Mutating a minibinder against RcdA

The target was RcdA, the regulator of CtrA degradation, from Rhodospirillales.

Target sequence: MVTYLDSTYQEALSLTKEARDYLANRASNRHPWLKPEDRLQICCESMRLTTRLTQVVAWLLMQRAVLNGEVSLDEARKPDNRISGQGVCEPSDKLPDGADPRMVDLMGRSHQLYMRVARLDSQLDRADRAKKKAP

Starting binder sequence: KKEKDDEDDEEKFMKKYEKAFENLLETLEKLLQKYEESEEEREKDKKDDDDDKEEEKKEEFRRLYRKFKKQYEEFQSNFRSVARLLERLRREER

A model of the two together, with the target as the first chain:
Amino acid sequence: MVTYLDSTYQEALSLTKEARDYLANRASNRHPWLKPEDRLQICCESMRLTTRLTQVVAWLLMQRAVLNGEVSLDEARKPDNRISGQGVCEPSDKLPDGADPRMVDLMGRSHQLYMRVARLDSQLDRADRAKKKAP
Amino acid sequence: KKEKDDEDDEEKFMKKYEKAFENLLETLEKLLQKYEESEEEREKDKKDDDDDKEEEKKEEFRRLYRKFKKQYEEFQSNFRSVARLLERLRREER
């Protein structure tokens, strides 16, 4: 358990740094070859990317806090501390044709990572409920 | 004229997005730095069995995490506002 959380944490940190570097380079991410409507869609997808990564990192930090004794398991399982943003994060990417391949790559990796973390959170919730049901 | 109005709306959207994105990334980096600092202190404090010191660190972590959640809620609100604007613009182009 600790090992897969560490590797997932490092993947999320690395992807977040890549996304920041990409988005900070406006020459790469403006997509001047696209129509204005498509460029606005790219901006919406950039916000989806950012939201996915923020949700993932926040969740991973909470799990590390539990393992380190800084937060109780019951506190971590409260709704406010669970992975969220499903309405923004779970839908498939809506990138227009001609989107920068780096943007396509970042969006795909962020989606897979978010969905993996959401599955882990669901598994923890089922395990917690099973413990509380069994005496 | 119509092109100019559309370009002004795009610039307002981009400016709002860039500010919200920068704030969120800055907050994420600060939270990660604080967590890494806490890990270094915990490694040293394993040799100190001071219960009062550990309670202070737990309260500081909770305080930082609440601050992060507040900033995240503000970001979500901005995201919803921008998404509604984009939907309206698409509807008007019909």

All structures and binding outcomes here were predicted from computer models, and none was measured.

The first variant combined Y65F and Y72T in the binder's second helix. Y65 had rested on target M62, while Y72 lay against target T54 and hydrogen-bonded to Q55. This variant was predicted to bind better and became the current lead. F65 reached target A58 as well as M62, and T72 only grazed its old partners. Phenylalanine may have suited that nonpolar patch, or the smaller threonine may have let the helix settle closer.

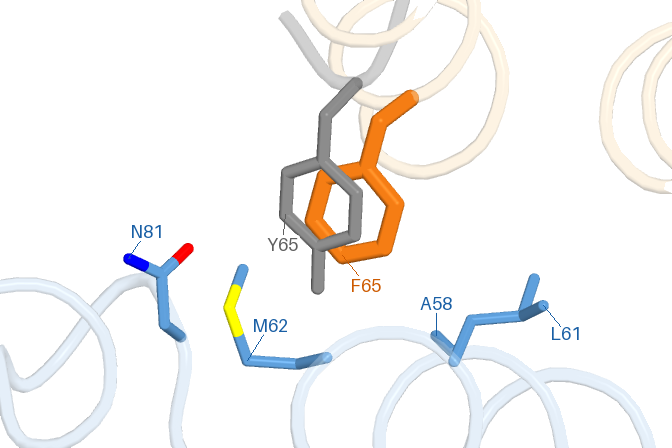
Y65F beside target A58, L61, M62 and N81, with the old side chain gray, the new one orange and target residues blue. Dashes in these pictures mark polar contacts in a single prediction; only those that persist from model to model count as bonds in the text.

E10I, in the first helix, replaced a glutamate that formed a salt bridge with target R39. The binder came out as a stronger predicted hit, and the mutation was kept. I10 packed against target P36 and L40, suggesting that burying nonpolar surface was worth more here than an exposed charge pair.

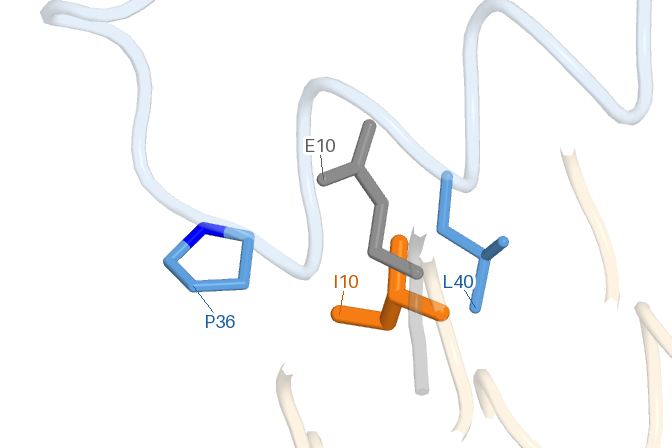
E10I near target P36 and L40, with the old binder laid onto the new pose.

M14E changed a methionine that leaned on target C43. The variant was expected to associate about as readily as the current lead, which stayed in place. E14 paired with target R39, perhaps making up for the lost packing.

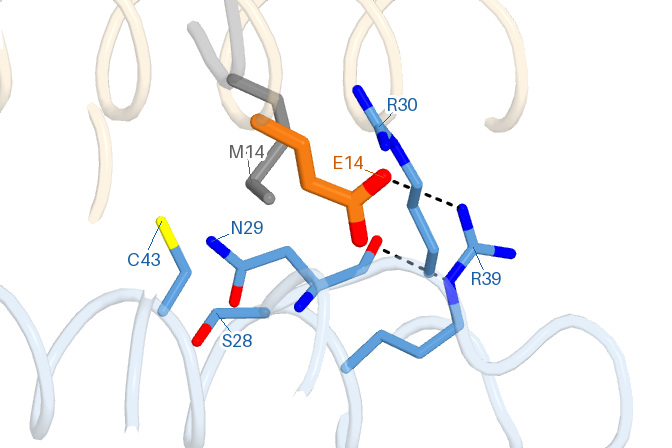
M14E with target S28, R39 and C43.

A83L enlarged an alanine that just brushed target C44. Were the binder to take it on, the computed result would be essentially no change in binding, and it was left out. Leucine did pack on C44, but an added contact need not bring a gain.

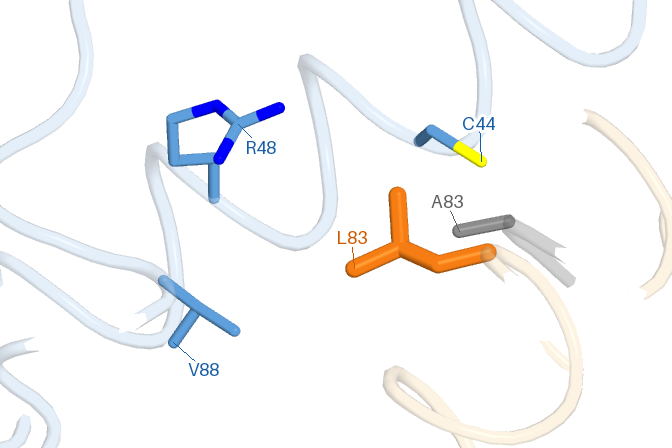
A83L with target C44, R48 and V88.

F21Y, L64F and F79L came together. F21 had touched target L23 and T50, L64 had no steady partner, and F79 sat among target C44, M47, R48 and V88. The predicted verdict was improved binding, making this the current lead. Y21 added target S46 and M47 and a hydrogen bond to the A27 backbone, F64 reached target L61, and L79 kept the same neighbors. Either new aromatic could have helped, but their shares could not be separated.

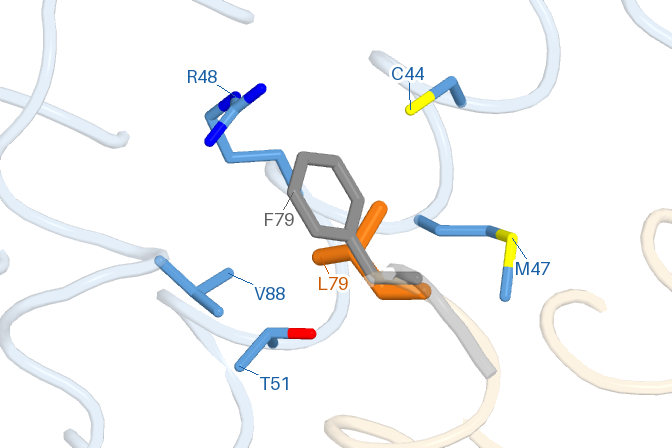
F79L among target C44, M47, R48 and V88.

L24D, Q76E and L89V were built onto that lead. L24 had packed on target T50, Q76 had touched target T51 and hydrogen-bonded to Q55, and L89 had skimmed target L40. This was the weaker binder in the prediction and was set aside. D24 had no steady contact, E76 moved to target V88, and V89 met target E37. The lost packing or the lost hydrogen bond could have been responsible.

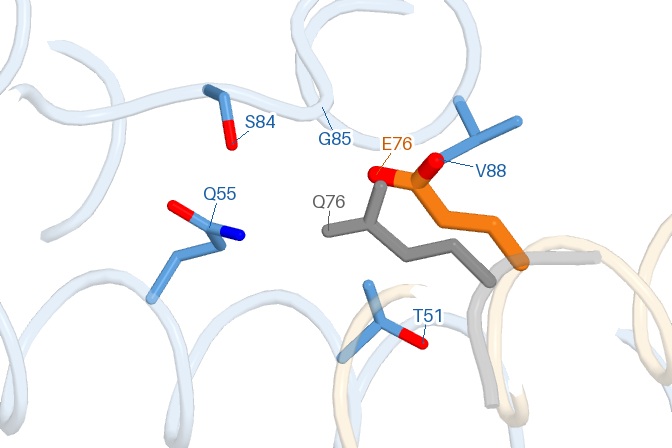
Q76E with target T51, Q55 and V88.

M14E was next paired with Y35F. In the current lead, M14 touched target S28, R39 and L40, and Y35 lay against target Y9 and R64. The variant was predicted to bind far worse. E14 formed a salt bridge with R39, F35 traded Y9 for target L61, and binder E18 lost its hydrogen bonds to target S28. The earlier tolerance of M14E cast suspicion on Y35F, although M14 had since gained partners and might have mattered more.

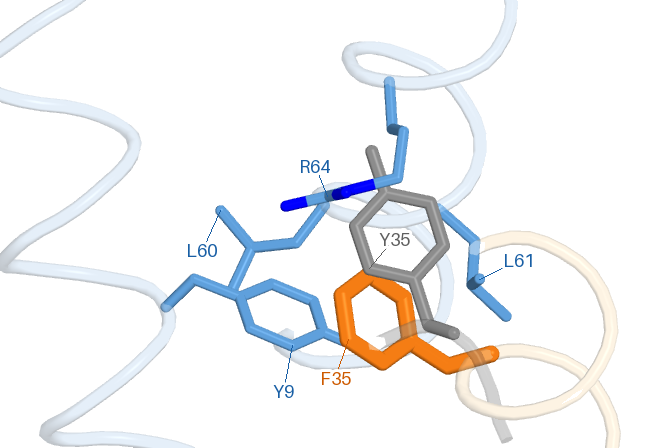
Y35F with target Y9, L61 and R64.

K57V and F75H altered a lysine with no steady target contact and a phenylalanine resting on target M47 and T50. The pair gave a weaker predicted hit. V57 remained unengaged, while H75 hydrogen-bonded to the M47 backbone and packed on M47 and T51 instead of T50. The more polar ring was the likelier cause, since it sat in the interface.

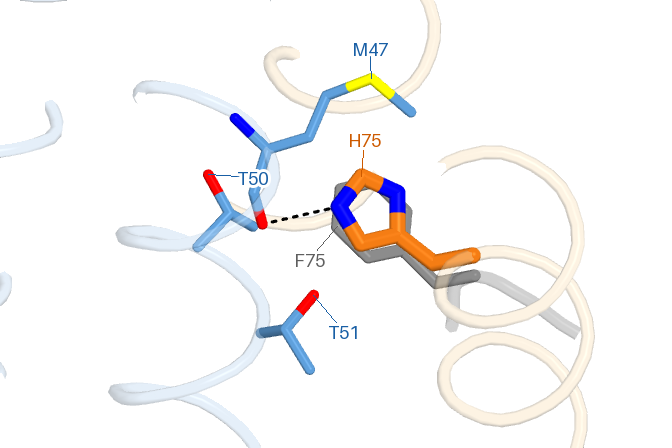
F75H with target M47, T50 and T51.

Y35F was also combined with R42K and R90A. Besides Y35 on target Y9 and R64, this involved R42, which touched target N68, and R90, which bonded to the target's E37 backbone and D38 side chain. The variant was expected to associate far less readily than the current lead. The pose shifted, F35 left R64, K42 approached that like-charged arginine, and A90 had no steady partner. Any of these might have contributed.

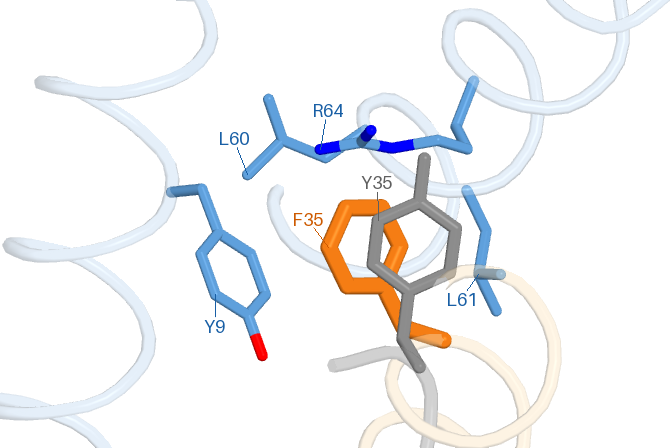
Y35F near target Y9, L60, L61 and R64.

Another variant joined L24D, R42K and K57V, changing the leucine on target T50, the arginine on target N68 and the unengaged lysine. Adopting them would leave predicted binding about the same, so the lead was retained. D24 hardly reached T50, and the other two made no steady contact. The pose shifted, however, and new interactions, including a salt bridge from binder E18 to target R30, may have offset the losses.

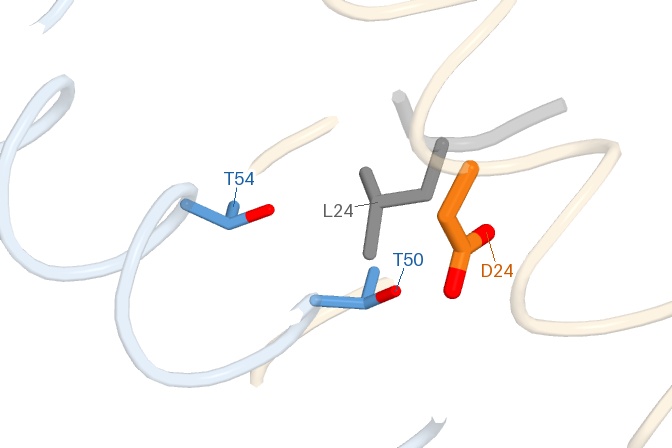
L24D beside target T50 and T54.

Y21E, L25K and F64M were tried together. Y21 had spanned target L23, S46, M47 and T50, L25 had covered target A19, R20 and T50, and F64 had touched target L61. The computed verdict was much worsened binding. E21 gained a salt bridge to target R26 and a hydrogen bond to T50, but K25 kept only R20 and M64 lost contact. The new polar bonds apparently could not replace so much hydrophobic packing.

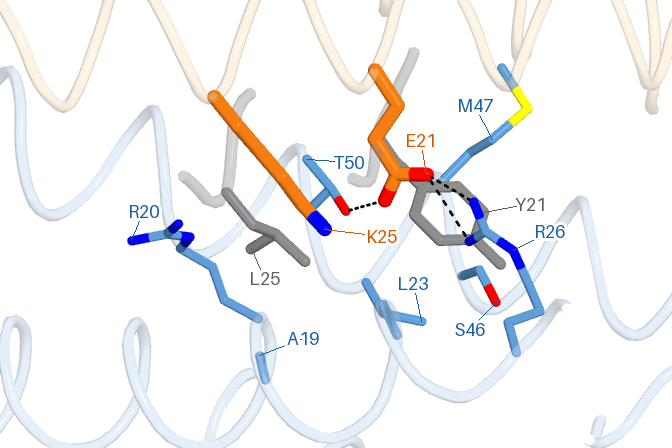
Y21E and L25K with target R20, L23, R26 and T50.

K15S, E39L and F65H changed a lysine close to the like-charged target R26, a glutamate grazing target R64, and the ring on target A58, M62 and N81. Built from the current lead, this was predicted to be the weaker binder. S15 lost contact, L39 met target N68, and H65 left N81 while hydrogen-bonding to the A58 backbone. A polar ring may have suited this patch poorly, though F65H was not tested alone.

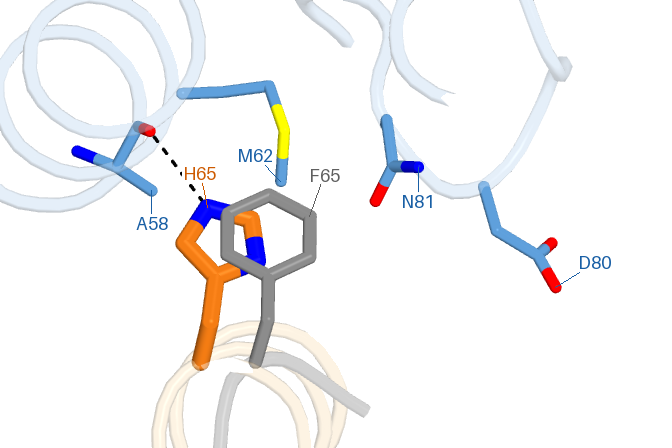
F65H with target A58, M62 and N81.

F61L replaced a binder ring nestled among target L61, M62, A65 and V71. The variant was predicted to bind worse. The leucine held none of those contacts steadily, so hydrophobicity without enough reach seemed insufficient.

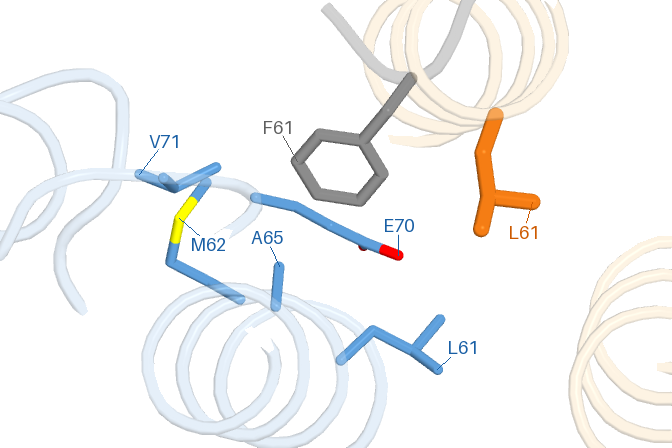
F61L with target L61, M62, A65 and V71.

Y35E, K58R and E93D changed the tyrosine on target Y9 and R64, a lysine on target E70, and a glutamate near the like-charged target E37. The result was a far weaker predicted hit. E35 formed a salt bridge with R64 but left Y9, while the two conservative mutations kept their neighbors. All the variants lacking Y35 had fallen sharply, which suggested that the tyrosine mattered, though each carried other mutations.

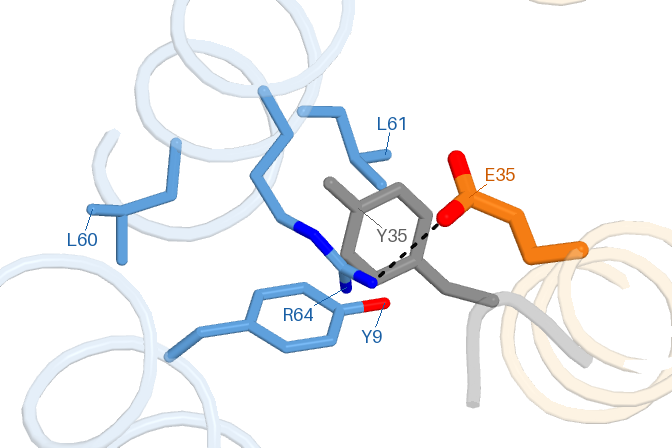
Y35E with target Y9, L61 and R64.

F68A removed a ring lying across target T54 and A58. The variant was expected to associate less readily than the current lead. Alanine scarcely reached target T54 and Q55, probably leaving a gap between the helices.

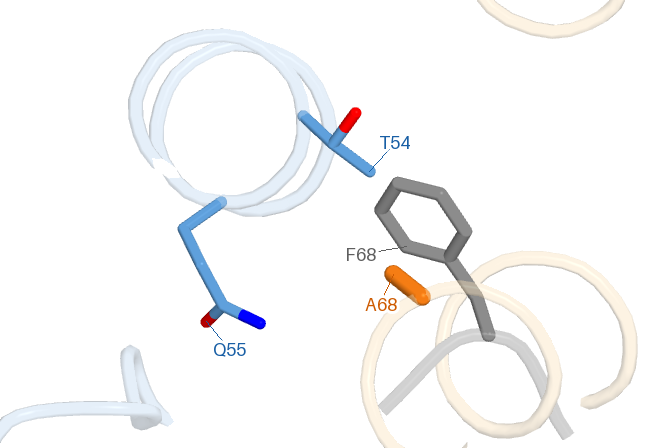
F68A near target T54 and Q55, with the old binder laid onto the new pose.

E11L, Y21F and E36K involved salt bridges to target R26 and R39, the tyrosine's hydrogen bond to the target A27 backbone, and a hydrogen bond to target Q10, respectively. Were the binder to take on all three, the predicted result would be a loss of binding. Those polar links disappeared, and F21 also left target M47. They may have helped collectively, but none was isolated.

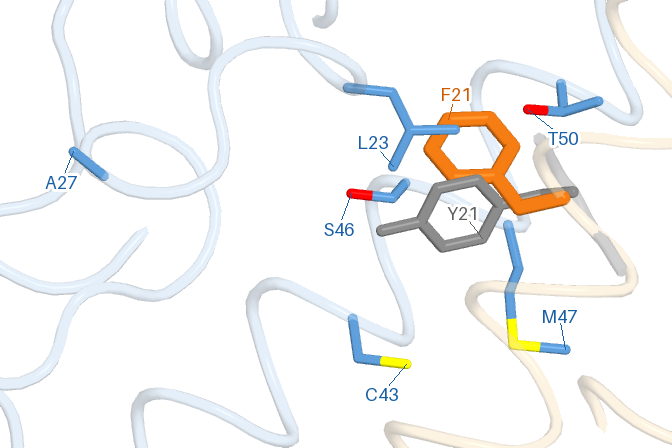
Y21F with target L23, A27, M47 and T50.

L24D was then made alone, replacing the leucine on target T50. The predicted verdict was greatly worsened binding. D24 hardly touched T50, and binder E11 and M14 lost links to target R39 and S28, respectively. A charge here may have unsettled the first helix. The shifted pose might have compensated in the combination with R42K and K57V, but the contacts did not fully explain why both L24D combinations fared better.

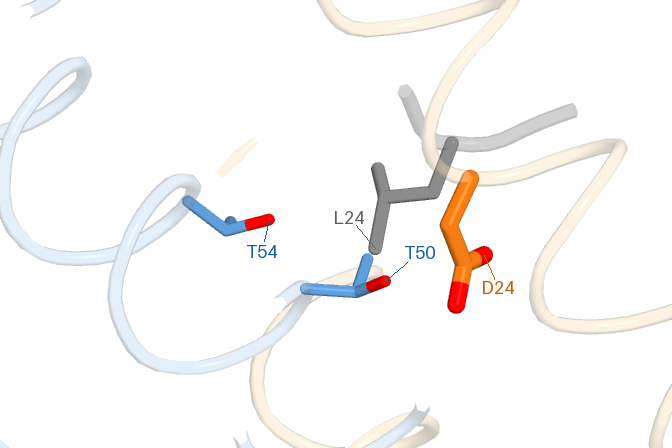
L24D with target T50 and T54.

F75H was also built alone from the current lead, replacing the ring on target M47 and T50. It was the weaker binder in the model. H75 hydrogen-bonded to target T51 and the M47 backbone but again left T50. This mutation was thus enough to account for the earlier decline with K57V, probably because the new bonds did not repay the cost of burying a polar ring.

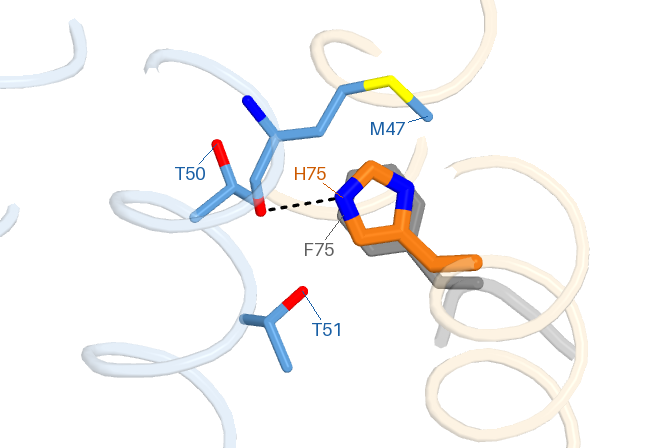
F75H beside target M47, T50 and T51.

The best design overall carried E10I, F21Y, L64F, Y65F, Y72T and F79L. It was predicted to bind far better than the starting binder, with a confidently modelled interface.

Final binder sequence: KKEKDDEDDIEKFMKKYEKAYENLLETLEKLLQKYEESEEEREKDKKDDDDDKEEEKKEEFRRFFRKFKKQTEEFQSNLRSVARLLERLRREER

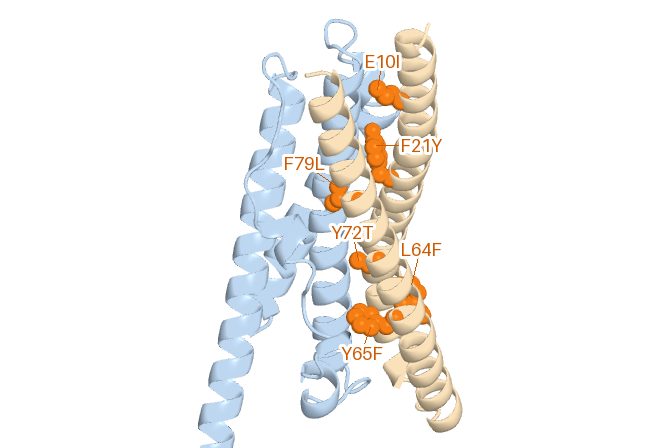
The final complex, with the target pale blue, the binder pale orange and side chains that differ from the start as orange spheres.

For this target, the predictions favored two helices presenting a long hydrophobic face. Single mutations gave the clearest evidence: binder I10 against target P36 and L40, L24 against target T50, F61 among target L61, M62, A65 and V71, F68 over target T54 and A58, and F75 on target M47 and T50. Combined mutations lent less certain support to tyrosines at binder positions 21 and 35, leucine at 25, phenylalanines at 64 and 65, and polar links such as E11 to target R26 and R39. The predictions generally disfavored shrinking the aromatic anchors or putting charged or polar side chains in the packed face, even when these made new salt bridges or hydrogen bonds.